# Designing an antibody Fv against janus-B

A protein surface crowded with charges is an awkward place to bind. The site considered here, on sex-regulated protein janus-B (janB) from Drosophila pseudoobscura pseudoobscura, mixes lysines with acidic residues and offers few hydrophobic side chains. Water already solvates such groups well, so a binder has to compensate for the water it displaces.

All structures and binding outcomes below were computed by a model that predicts structures, and none came from an experiment.

Target sequence: MKILNCFSLIGQCAKPILRTYTSPAADLLKLPRVDIKEGKLRYLLLSVYIHGETKHARTVVRGWNTDSHDDIYYKNVRAMEKLGLCTKCLGGGKMDNDESARKIKIHGSCKTFGAANHHKTKEILLSSSKYKNFNITVKK

Starting Fv: VH: EVQLVESGGGLVKPGGSLRLSCAASGFTFSDYSMSWVRQTPEKRLEWVAYISSGGSYTYFPDSVQGRFTISRDNAKNSLYLQMNSLRAEDTAVYYCTRDEYGDWEGFDYWGQGTTVTVSS VL: DIVMTQTPLSLSVTPGQPASISCKSSQSLLDSDGKTYLNWYLQKPGQSPQLLIYEVSNRFSGVPDRFSGSGSGTDFTLKISRVEAEDVGVYYCMQGTHFPWTFGGGTKVEIK

Folding the sequences together gives this model.
């Protein structure tokens, strides 16, 4: 049973229509630089790149209100692998995102991956349209 | 010196409402998240509400979720707990508490408490 | 919810003798940031609770060095090297690693 369709596909018409494949480069450029929730968060700083080609890696911030940094990591790794992309964790920490006050505090570390460069995280947040006018502090 | 002074406790019937206040002094109130912790007649301590330093997010345990709301007025250095649909098990001494600056968990300073009695 | 179990429920101590209080959690309190959010509080008679120890072993400002905390994972201990009369009251442990945050049932310390 098929078909479709298709029979006519005819056998004579052997025009394959193909393409459900998107390029990893296009998917990399479409990744949000920042995806964080509101509240008390654990966060990771991730480098995402096309497998074997780190020269055009994209650094992203991912923050979730979960019990473990590992949950954030594996969720993102699985999502990136579906897009044909590789992920390297650059470290983690914690983030208190108080959106109505437009305040974010960044601090802490991740046991598995170490502390992220929190000043790089701040830079990425301030480059986004949603967070560019926030008061973002890094705890000493 | 950090000071937290609660008020607004009293006797209320089941199903009633009550609003607690906490006046803060001796620290920069708007830099700190705040909580309410209650102590039952059996002397058990229960955390019941949390509010972020800017007031944008709150957390509650299931026992009070949907019945209690927490708010703050940073210009007045004041914290509030609105308690609705009160039950006998809400009878307790209610403490205003401060988290430590920048740290996650810490009820580091406590007020003297205000007593809430829910009774017919 | 994380259950925090304290033992003993009460403790009667001769002044100058040591005291030890146990707190056991139903799950590990080790956070994925590498810290363990386990606190100890003392409620003296007629007073509100006061913070003694945070993050397992750190004494809060003004707490005498006769108080020490230790432990990891699920098992924690508060020790008082020499109990004084001012140390009487109820001691509570509290965990802040897992939502909702929960307290132990308390240990009453008395002078005998």
């Amino acid at each position: 049973m098929k078909i479709l369709n298709c029979f006519s596909l005819i056998g004579q018409c052997a025009k394959p229509i193909l393409r459900t494949y998107t390029s990893p480069a296009a998917d990399l450029l479409k990744l949000p630089r920042v995806d964080i929730k509101e509240g008390k968060l654990r966060y990771l700083l991730l480098s995402v790149y096309i497998h074997g080609e780190t020269k055009h890696a994209r650094t992203v911030v991912r923050g979730w209100n979960t019990d473990s940094h590992d949950d954030i990591y594996y969720k993102n790794v699985r999502a990136m692998e579906k897009l044909g992309l590789c992920t390297k964790c650059l470290g983690g920490g914690k983030m208190d995102n108080d959106e109505s006050a437009r305040k974010i505090k960044i601090h802490g570390s991740c046991k598995t991956f170490g502390a992220a460069n929190h000043h790089k995280t701040k830079e990425i947040l301030l480059s986004s349209s949603k967070y560019k006018n926030f008061n973002i502090t890094v705890k000493k | 010196e950090v000071q937290l002074v609660e008020s607004g406790g009293g006797l209320v019937k089941p199903g009633g409402s009550l609003r607690l206040s906490c006046a803060a002094s001796g620290f920069t109130f708007s830099d700190y998240s705040m909580s309410w912790v209650r102590q039952t007649p059996e002397k058990r301590l229960e955390w019941v509400a949390y509010i972020s330093s800017g007031g944008s997010y709150t957390y509650f345990p299931d026992s009070v979720q949907g019945r209690f709301t927490i708010s703050r007025d940073n210009a007045k250095n004041s914290l509030y707990l609105q308690m609705n649909s009160l039950r006998a098990e809400d009878t307790a001494v209610y403490y205003c508490t401060r988290d430590e600056y920048g740290d996650w968990e810490g009820f580091d300073y406590w007020g003297q408490g205000t007593t809430v009695t829910v009774s017919s | 919810d994380i259950v925090m179990t304290q033992t003993p429920l009460s403790l009667s101590v001769t002044p100058g003798q040591p005291a030890s209080i146990s707190c056991k959690s139903s799950q590990s309190l080790l956070d994925s940031d590498g810290k363990t959010y386990l606190n100890w509080y003392l409620q003296k008679p007629g007073q509100s609770p006061q913070l003694l120890i945070y993050e397992v072993s750190n004494r809060f400002s003004g707490v005498p060095d006769r108080f020490s905390g230790s432990g990891s994972g699920t098992d924690f201990t508060l020790k008082i090297s020499r109990v004084e009369a001012e140390d009487v009251g109820v001691y509570y442990c509290m965990q802040g690693t897992h939502f909702p945050w929960t307290f132990g049932g308390g240990t009453k310390v008395e002078i005998k």

HC and LC mark the binder's heavy and light chains, and numbering is sequential along each chain. The starting Fv, which could not be placed reliably on janB, was the first baseline, meaning the best design so far.

## Variant 1

HC CDR2 received G to K at position 55 and S to Y at position 56. The variant ranked just as poorly as the baseline and was dropped. Neither design had a trustworthy pose, so there were no contacts to compare.

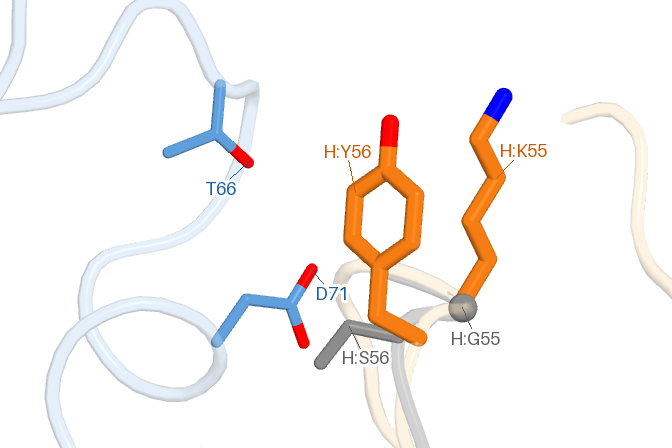
HC G to K at 55 and S to Y at 56 near target T66 and D71, with the old binder overlaid on the new pose (old side chains gray, new orange, target blue). In every panel, a dashed line is a polar contact in that particular model; some don't hold up in repeat predictions, and the text doesn't count them.

## Variant 2

The mutations were S to Y at HC position 53 and Y to W at HC position 101. Predicted binding improved greatly, making this the baseline.

A defined pose appeared. HC Y53, in CDR2, lay against target D96, D98, K103 and K105 and hydrogen-bonded to the backbone of D96 and K103. HC W101, in CDR3, rested on target K105 and K139, with a hydrogen bond from its backbone to K139. Broad rings plausibly suited the hydrocarbon stems of these lysines, though neither mutation was tested alone.

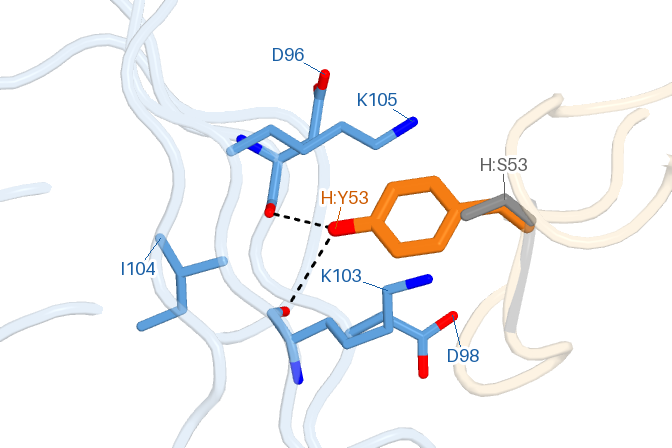
HC S to Y at 53, with target D96, D98, K103 and K105.

## Variant 3

This variant combined HC S to T at position 33, T to A at position 97 and D to E at position 99. Predicted binding was probably reduced, and the baseline stayed.

The longer HC E99, in CDR3, reached target K40 for a salt bridge, and HC S52 gained contact with target D98. However, HC E100 lost its salt bridge to target K139, which may have offset those gains. HC positions 33 and 97 made no lasting contact.

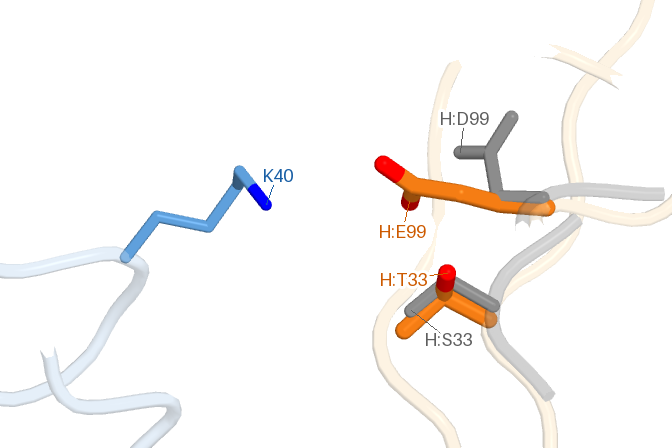
HC D to E at 99 and S to T at 33, with target K40.

## Variant 4

HC Y to S at position 53 was paired with HC W to T at position 101. The pair ranked far worse and was discarded. Small hydroxyl side chains replaced the rings that had covered the patch around target K105, and the pose became unreliable. This supported a need for at least one of those aromatics.

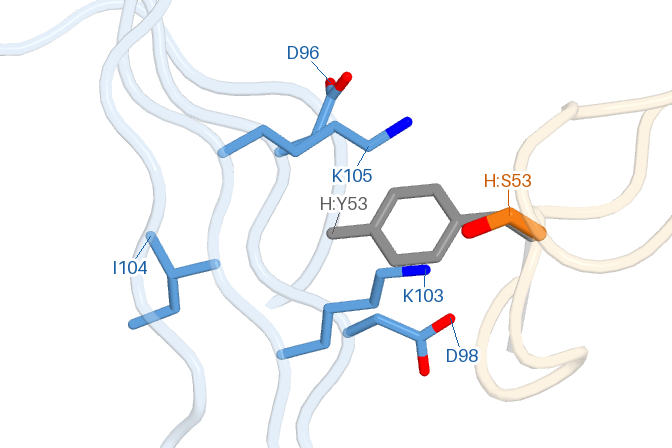
HC Y to S at 53, with target D96, D98, K103 and K105.

## Variant 5

Both CDR3 loops changed, with W to Y at HC position 104 and W to Y at LC position 101. Predicted binding fell sharply, so neither was kept. HC W104 had lain against target K40 and K94, while LC W101 had only grazed K40. No dependable pose remained, and the loss could not be assigned to either mutation alone.

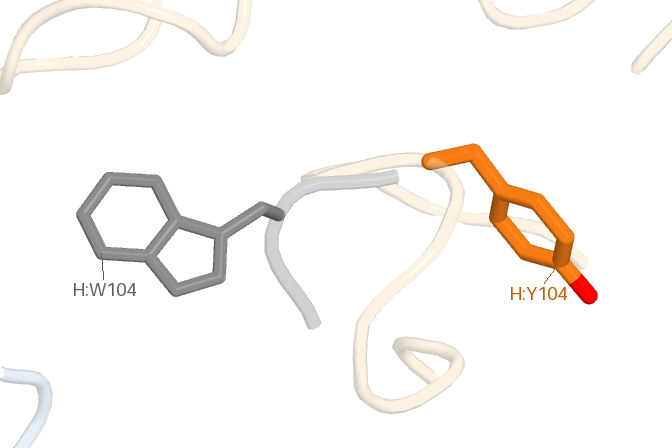
HC W to Y at 104, with the old binder overlaid on the new pose.

## Variant 6

HC T to A at position 97 and D to E at position 99 came with LC K to Y at position 35. The variant ranked worse and was set aside.

HC E99 again paired with target K40, while the other mutated residues stayed off the target. HC Y53 lost its packing against target D96, and LC D33 lost a backbone hydrogen bond to target S109. The added charge pair apparently did not cover the costs elsewhere.

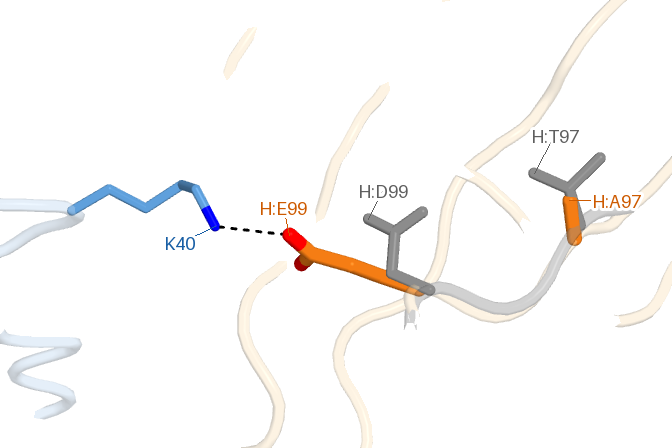
HC D to E at 99 and T to A at 97, with target K40.

## Variant 7

The only mutation was E to Y at position 105, in HC CDR3. It reduced predicted binding, so the glutamate stayed. Neither residue touched janB consistently, leaving the result unexplained by contacts. Losing a negative charge near a lysine-rich surface was one possible cause.

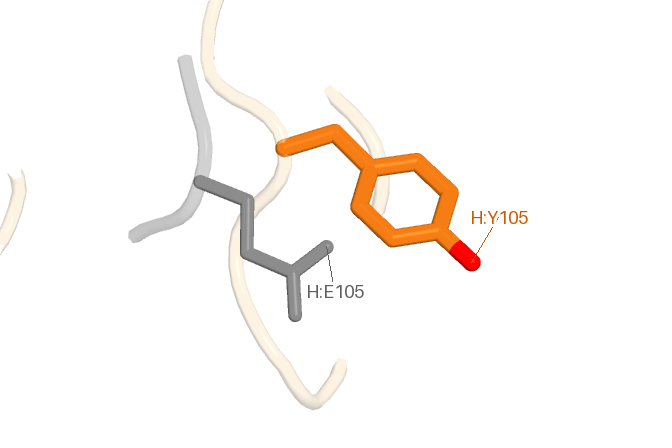
HC E to Y at 105.

## Variant 8

LC CDR3 received F to W at position 99 and W to Y at position 101. This ranked slightly better and became the baseline. LC position 99 still leaned on target K40 and LC position 101 still only brushed it, so the contacts offered no clear reason for the small gain.

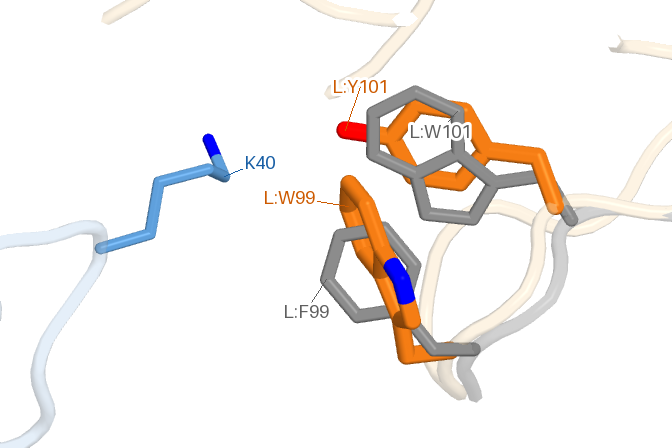
LC F to W at 99 and W to Y at 101, with target K40.

## Variant 9

HC Y to Q at position 50 was combined with LC D to H at position 33 and G to D at position 34. Predicted binding was greatly reduced, and the baseline held.

HC Y50 had packed against target K40. In LC CDR1, D33 had made a salt bridge to target K94 and a backbone hydrogen bond to target S109, while G34 had skimmed target K111. The variant had no reliable pose. Losing the ring, losing the charge pair or crowding the glycine's position could each have contributed.

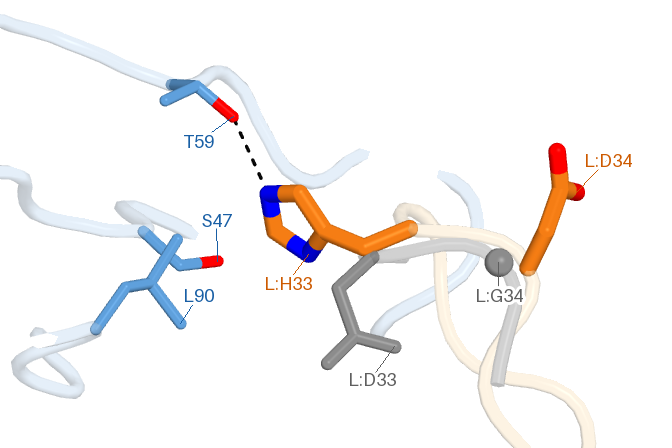
LC D to H at 33 and G to D at 34 near target S47, T59 and L90, with the old binder overlaid on the new pose.

## Variant 10

The HC took T to A at position 97 and D to Y at position 99. The LC took N to Y at position 39, W to F at position 99 and Y to W at position 101, undoing variant 8. Predicted binding improved, and this set became the baseline.

HC Y99 lightly touched target K40, and packing against that lysine passed from LC position 99 to LC W101. HC Y57 traded contact with target D98 for a hydrogen bond to target D96, and HC W101 spread onto target K94 and M95. HC D31 lost its salt bridge to target K103. The gain may have come from this wider resettling of the interface.

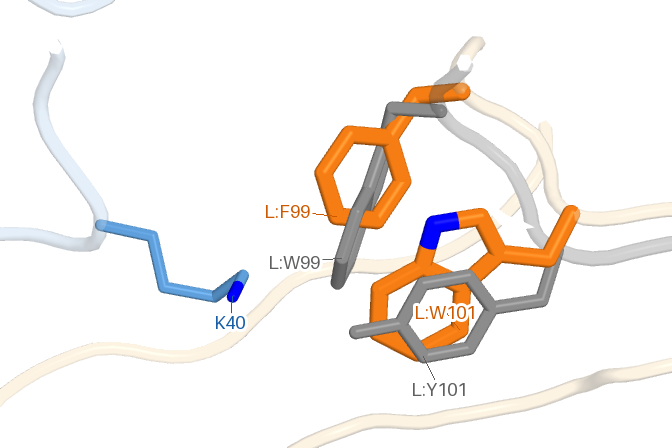
LC Y to W at 101 and W to F at 99, with target K40.

## Variant 11

HC G to A at position 106 accompanied LC Y to N at position 39 and M to W at position 94. Predicted binding was essentially unchanged, and the baseline stayed.

None of these positions held the target directly, and shifts elsewhere seemed to cancel. Gains included salt bridges from HC D31 and E100 to target K103 and K139, respectively. Losses included the HC E105 bridge to target K94 and LC W101 packing against target K40.

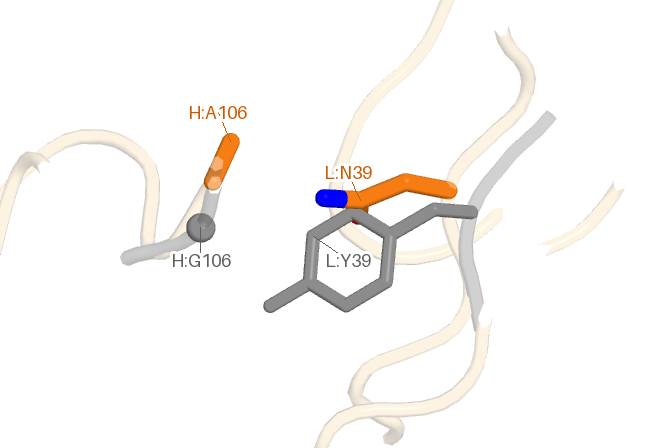
HC G to A at 106 and LC Y to N at 39.

## Variant 12

W to Y at HC position 104 was tried with Y to N at LC position 39. The variant ranked about the same and was not adopted.

HC W104 no longer had a steady target contact in this baseline, which may explain why replacing it was tolerated here, in contrast to variant 5. HC D31 regained target K103, while HC E105 lost its bridge to target K94 and LC W101 its packing against target K40.

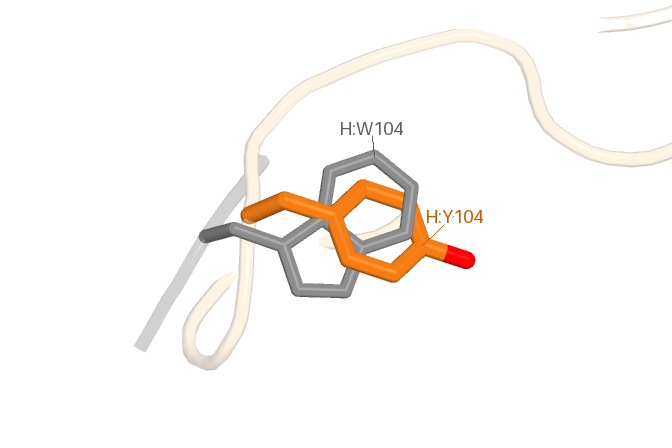
HC W to Y at 104.

## Variant 13

HC CDR3 received D to E at position 103, W to L at position 104 and G to A at position 106, alongside LC Y to N at position 39. The combination ranked better and was carried forward.

HC D103 had grazed target H107 and K140, and E103 grazed only H107. The other mutated residues had no persistent contact. The HC D31 bridge to target K103 returned, but HC E105 and LC Y37 lost their bonds to target K94, and LC W101 eased off target K40. These contacts did not explain the gain, which might have reflected loop shape.

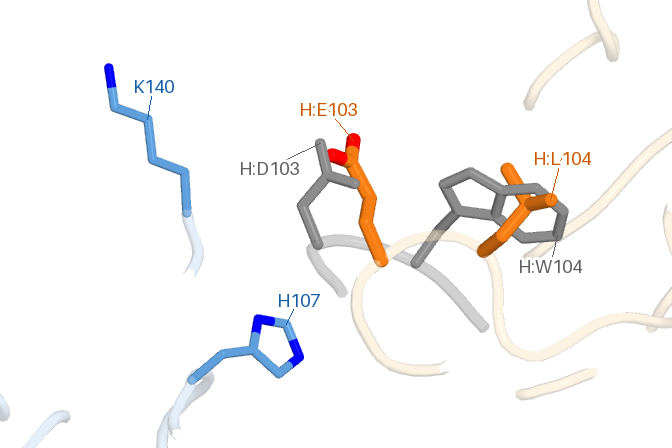
HC D to E at 103 and W to L at 104, with target H107 and K140.

## Variant 14

LC CDR3 took T to E at position 97, H to R at position 98 and F to Y at position 99. Predicted binding improved, giving a new baseline.

LC E97, like the threonine, only brushed target R42, but it brought a complementary charge. LC R98 packed against target D67 while sitting near the like-charged R42, and LC Y99 touched target K40 more lightly than F99 had. HC W101 gained target K40, LC Y37 regained its hydrogen bond to target K94, and LC S32 lost one to R42. No single mutation could be credited.

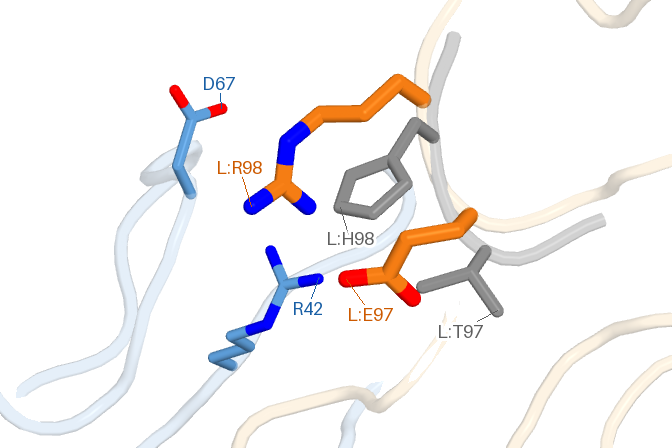
LC H to R at 98 and T to E at 97, with target R42 and D67.

## Variant 15

E to Y at HC position 103 was paired with G to S at LC position 96. This ranked far worse and was dropped. HC E103 had only skimmed target H107 and LC G96 had no regular contact, yet the pose became uncertain. Direct contacts could not account for so large an effect.

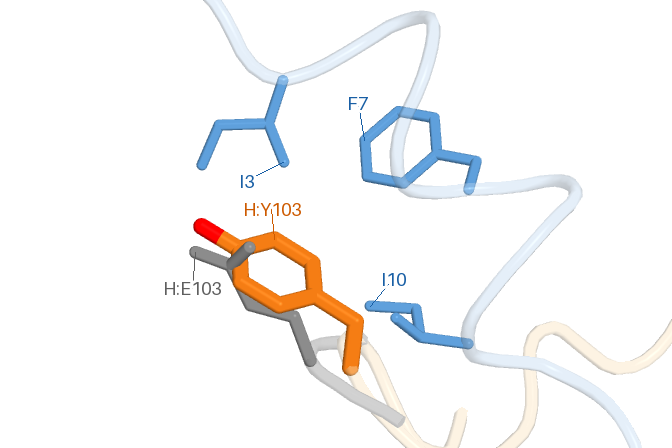
HC E to Y at 103 near target I3, F7 and I10, with the old binder overlaid on the new pose.

## Variant 16

The LC received K to R at position 35 and G to S at position 96. Predicted binding stayed about level, and the baseline was retained. LC R35 kept the lysine's charge and its slight contact with target H107, while LC S96 stayed off the target. Tolerance of that serine pointed to HC Y103 as the likelier problem in variant 15.

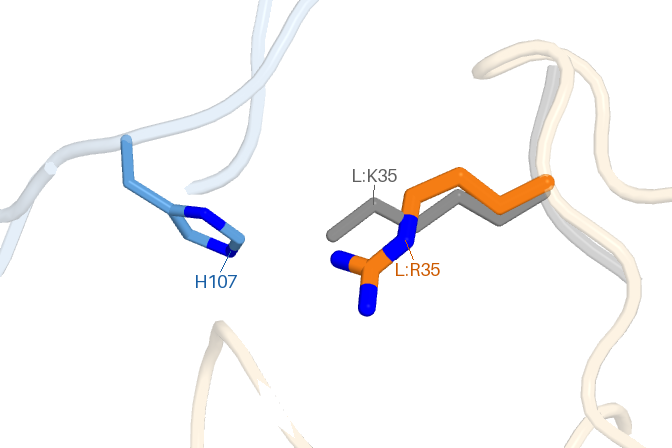
LC K to R at 35, with target H107.

## Variant 17

LC G to S at position 96 came with LC R to H at position 98 and Y to F at position 99. The ranking hardly moved, so the baseline stood.

LC H98 gave up both the packing against target D67 and the possible repulsion from target R42. LC F99 sat more firmly on target K40, while HC Y59 and W101 lost contacts there and LC D33 lost its bond to target S109. By inference, LC E97 may have mattered most in variant 14.

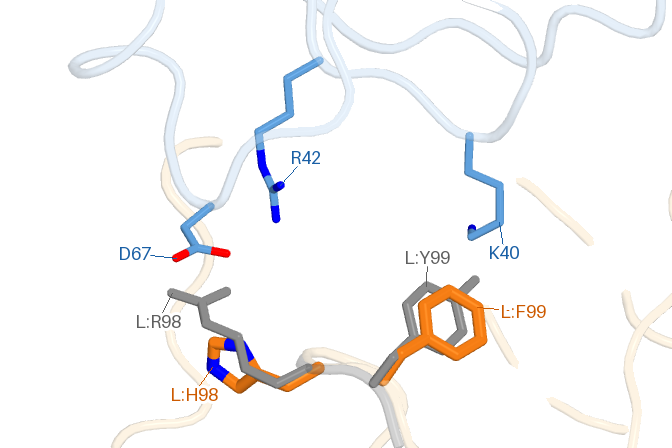
LC R to H at 98 and Y to F at 99, with target K40, R42 and D67.

## Variant 18

The mutations were Y to W at HC position 57 and W to Y at LC position 101. A large reduction in predicted binding followed, and both were discarded.

HC Y57 had lain against target G39 and K40 and hydrogen-bonded to target D96, whereas LC W101 had only grazed K40. No credible pose survived. Since LC Y101 had been tolerated in variant 8, the bulkier, hydroxyl-free HC W57 was a reasonable suspect, although LC Y101 had also been present when variant 5 lost its pose.

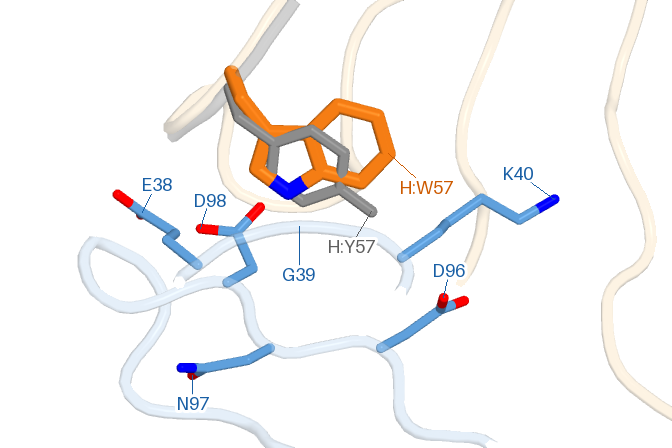
HC Y to W at 57, with target G39, K40, D96 and D98.

## Variant 19

This variant combined LC K to R at position 35, G to S at position 96 and R to H at position 98. Predicted binding was effectively unchanged, and the baseline remained. LC R35 still brushed target H107, and neither LC S96 nor H98 engaged janB. The contact between LC R98 and target D67 again looked dispensable, perhaps because nearby target R42 offset it.

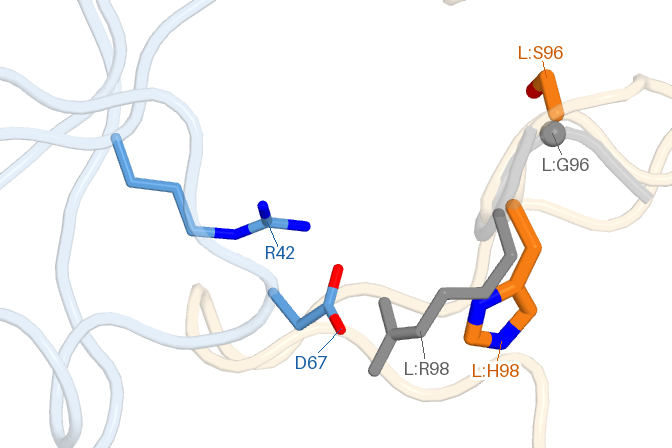
LC R to H at 98 and G to S at 96, with target R42 and D67.

## The best design and what janB wants

Variant 14 was the best overall and ranked far better than the start, with a confidently modelled interface. It differed from the starting Fv by HC Y53, A97, Y99, W101, E103, L104 and A106, and LC E97, R98 and Y99.

Final Fv: VH: EVQLVESGGGLVKPGGSLRLSCAASGFTFSDYSMSWVRQTPEKRLEWVAYISYGGSYTYFPDSVQGRFTISRDNAKNSLYLQMNSLRAEDTAVYYCARYEWGELEAFDYWGQGTTVTVSS VL: DIVMTQTPLSLSVTPGQPASISCKSSQSLLDSDGKTYLNWYLQKPGQSPQLLIYEVSNRFSGVPDRFSGSGSGTDFTLKISRVEAEDVGVYYCMQGERYPWTFGGGTKVEIK

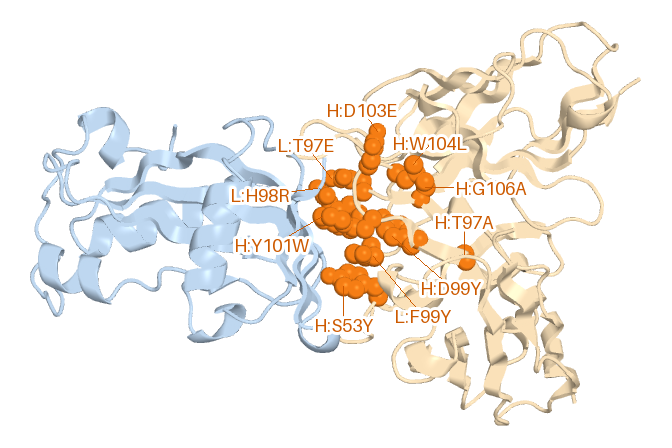
The final complex, with janB pale blue, the binder pale orange and side chains that differ from the start as orange spheres.

Above all, the predictions favored aromatic rings laid across the target's lysine-rich strands. HC Y53 and W101 arrived together with the first defined pose and finally covered much of target K94 to D98 and K103 to H107. Tyrosines at HC positions 50, 57, 59 and 99 surrounded target K40, supplying packing and hydrogen bonds.

Around those rings, the favored design used small polar residues and acids. HC S52, G54, G55 and S56 hydrogen-bonded to target D98. HC D31 paired with target K103, HC E105 with target K40, LC D31 with target R42 and K94, and LC D33 with target K94. LC positions 35, 98 and 99 allowed some variation.

The predictions argued against shrinking HC positions 53 and 101 together, or replacing HC E105 with tyrosine. Combined mutations also cast doubt on tyrosine at HC position 103, tryptophan at HC position 57, and removing HC Y50 or LC D33. An extra salt bridge from HC E99 was not enough to improve predicted binding, so a new charge pair is best judged alongside what happens to the rest of the interface.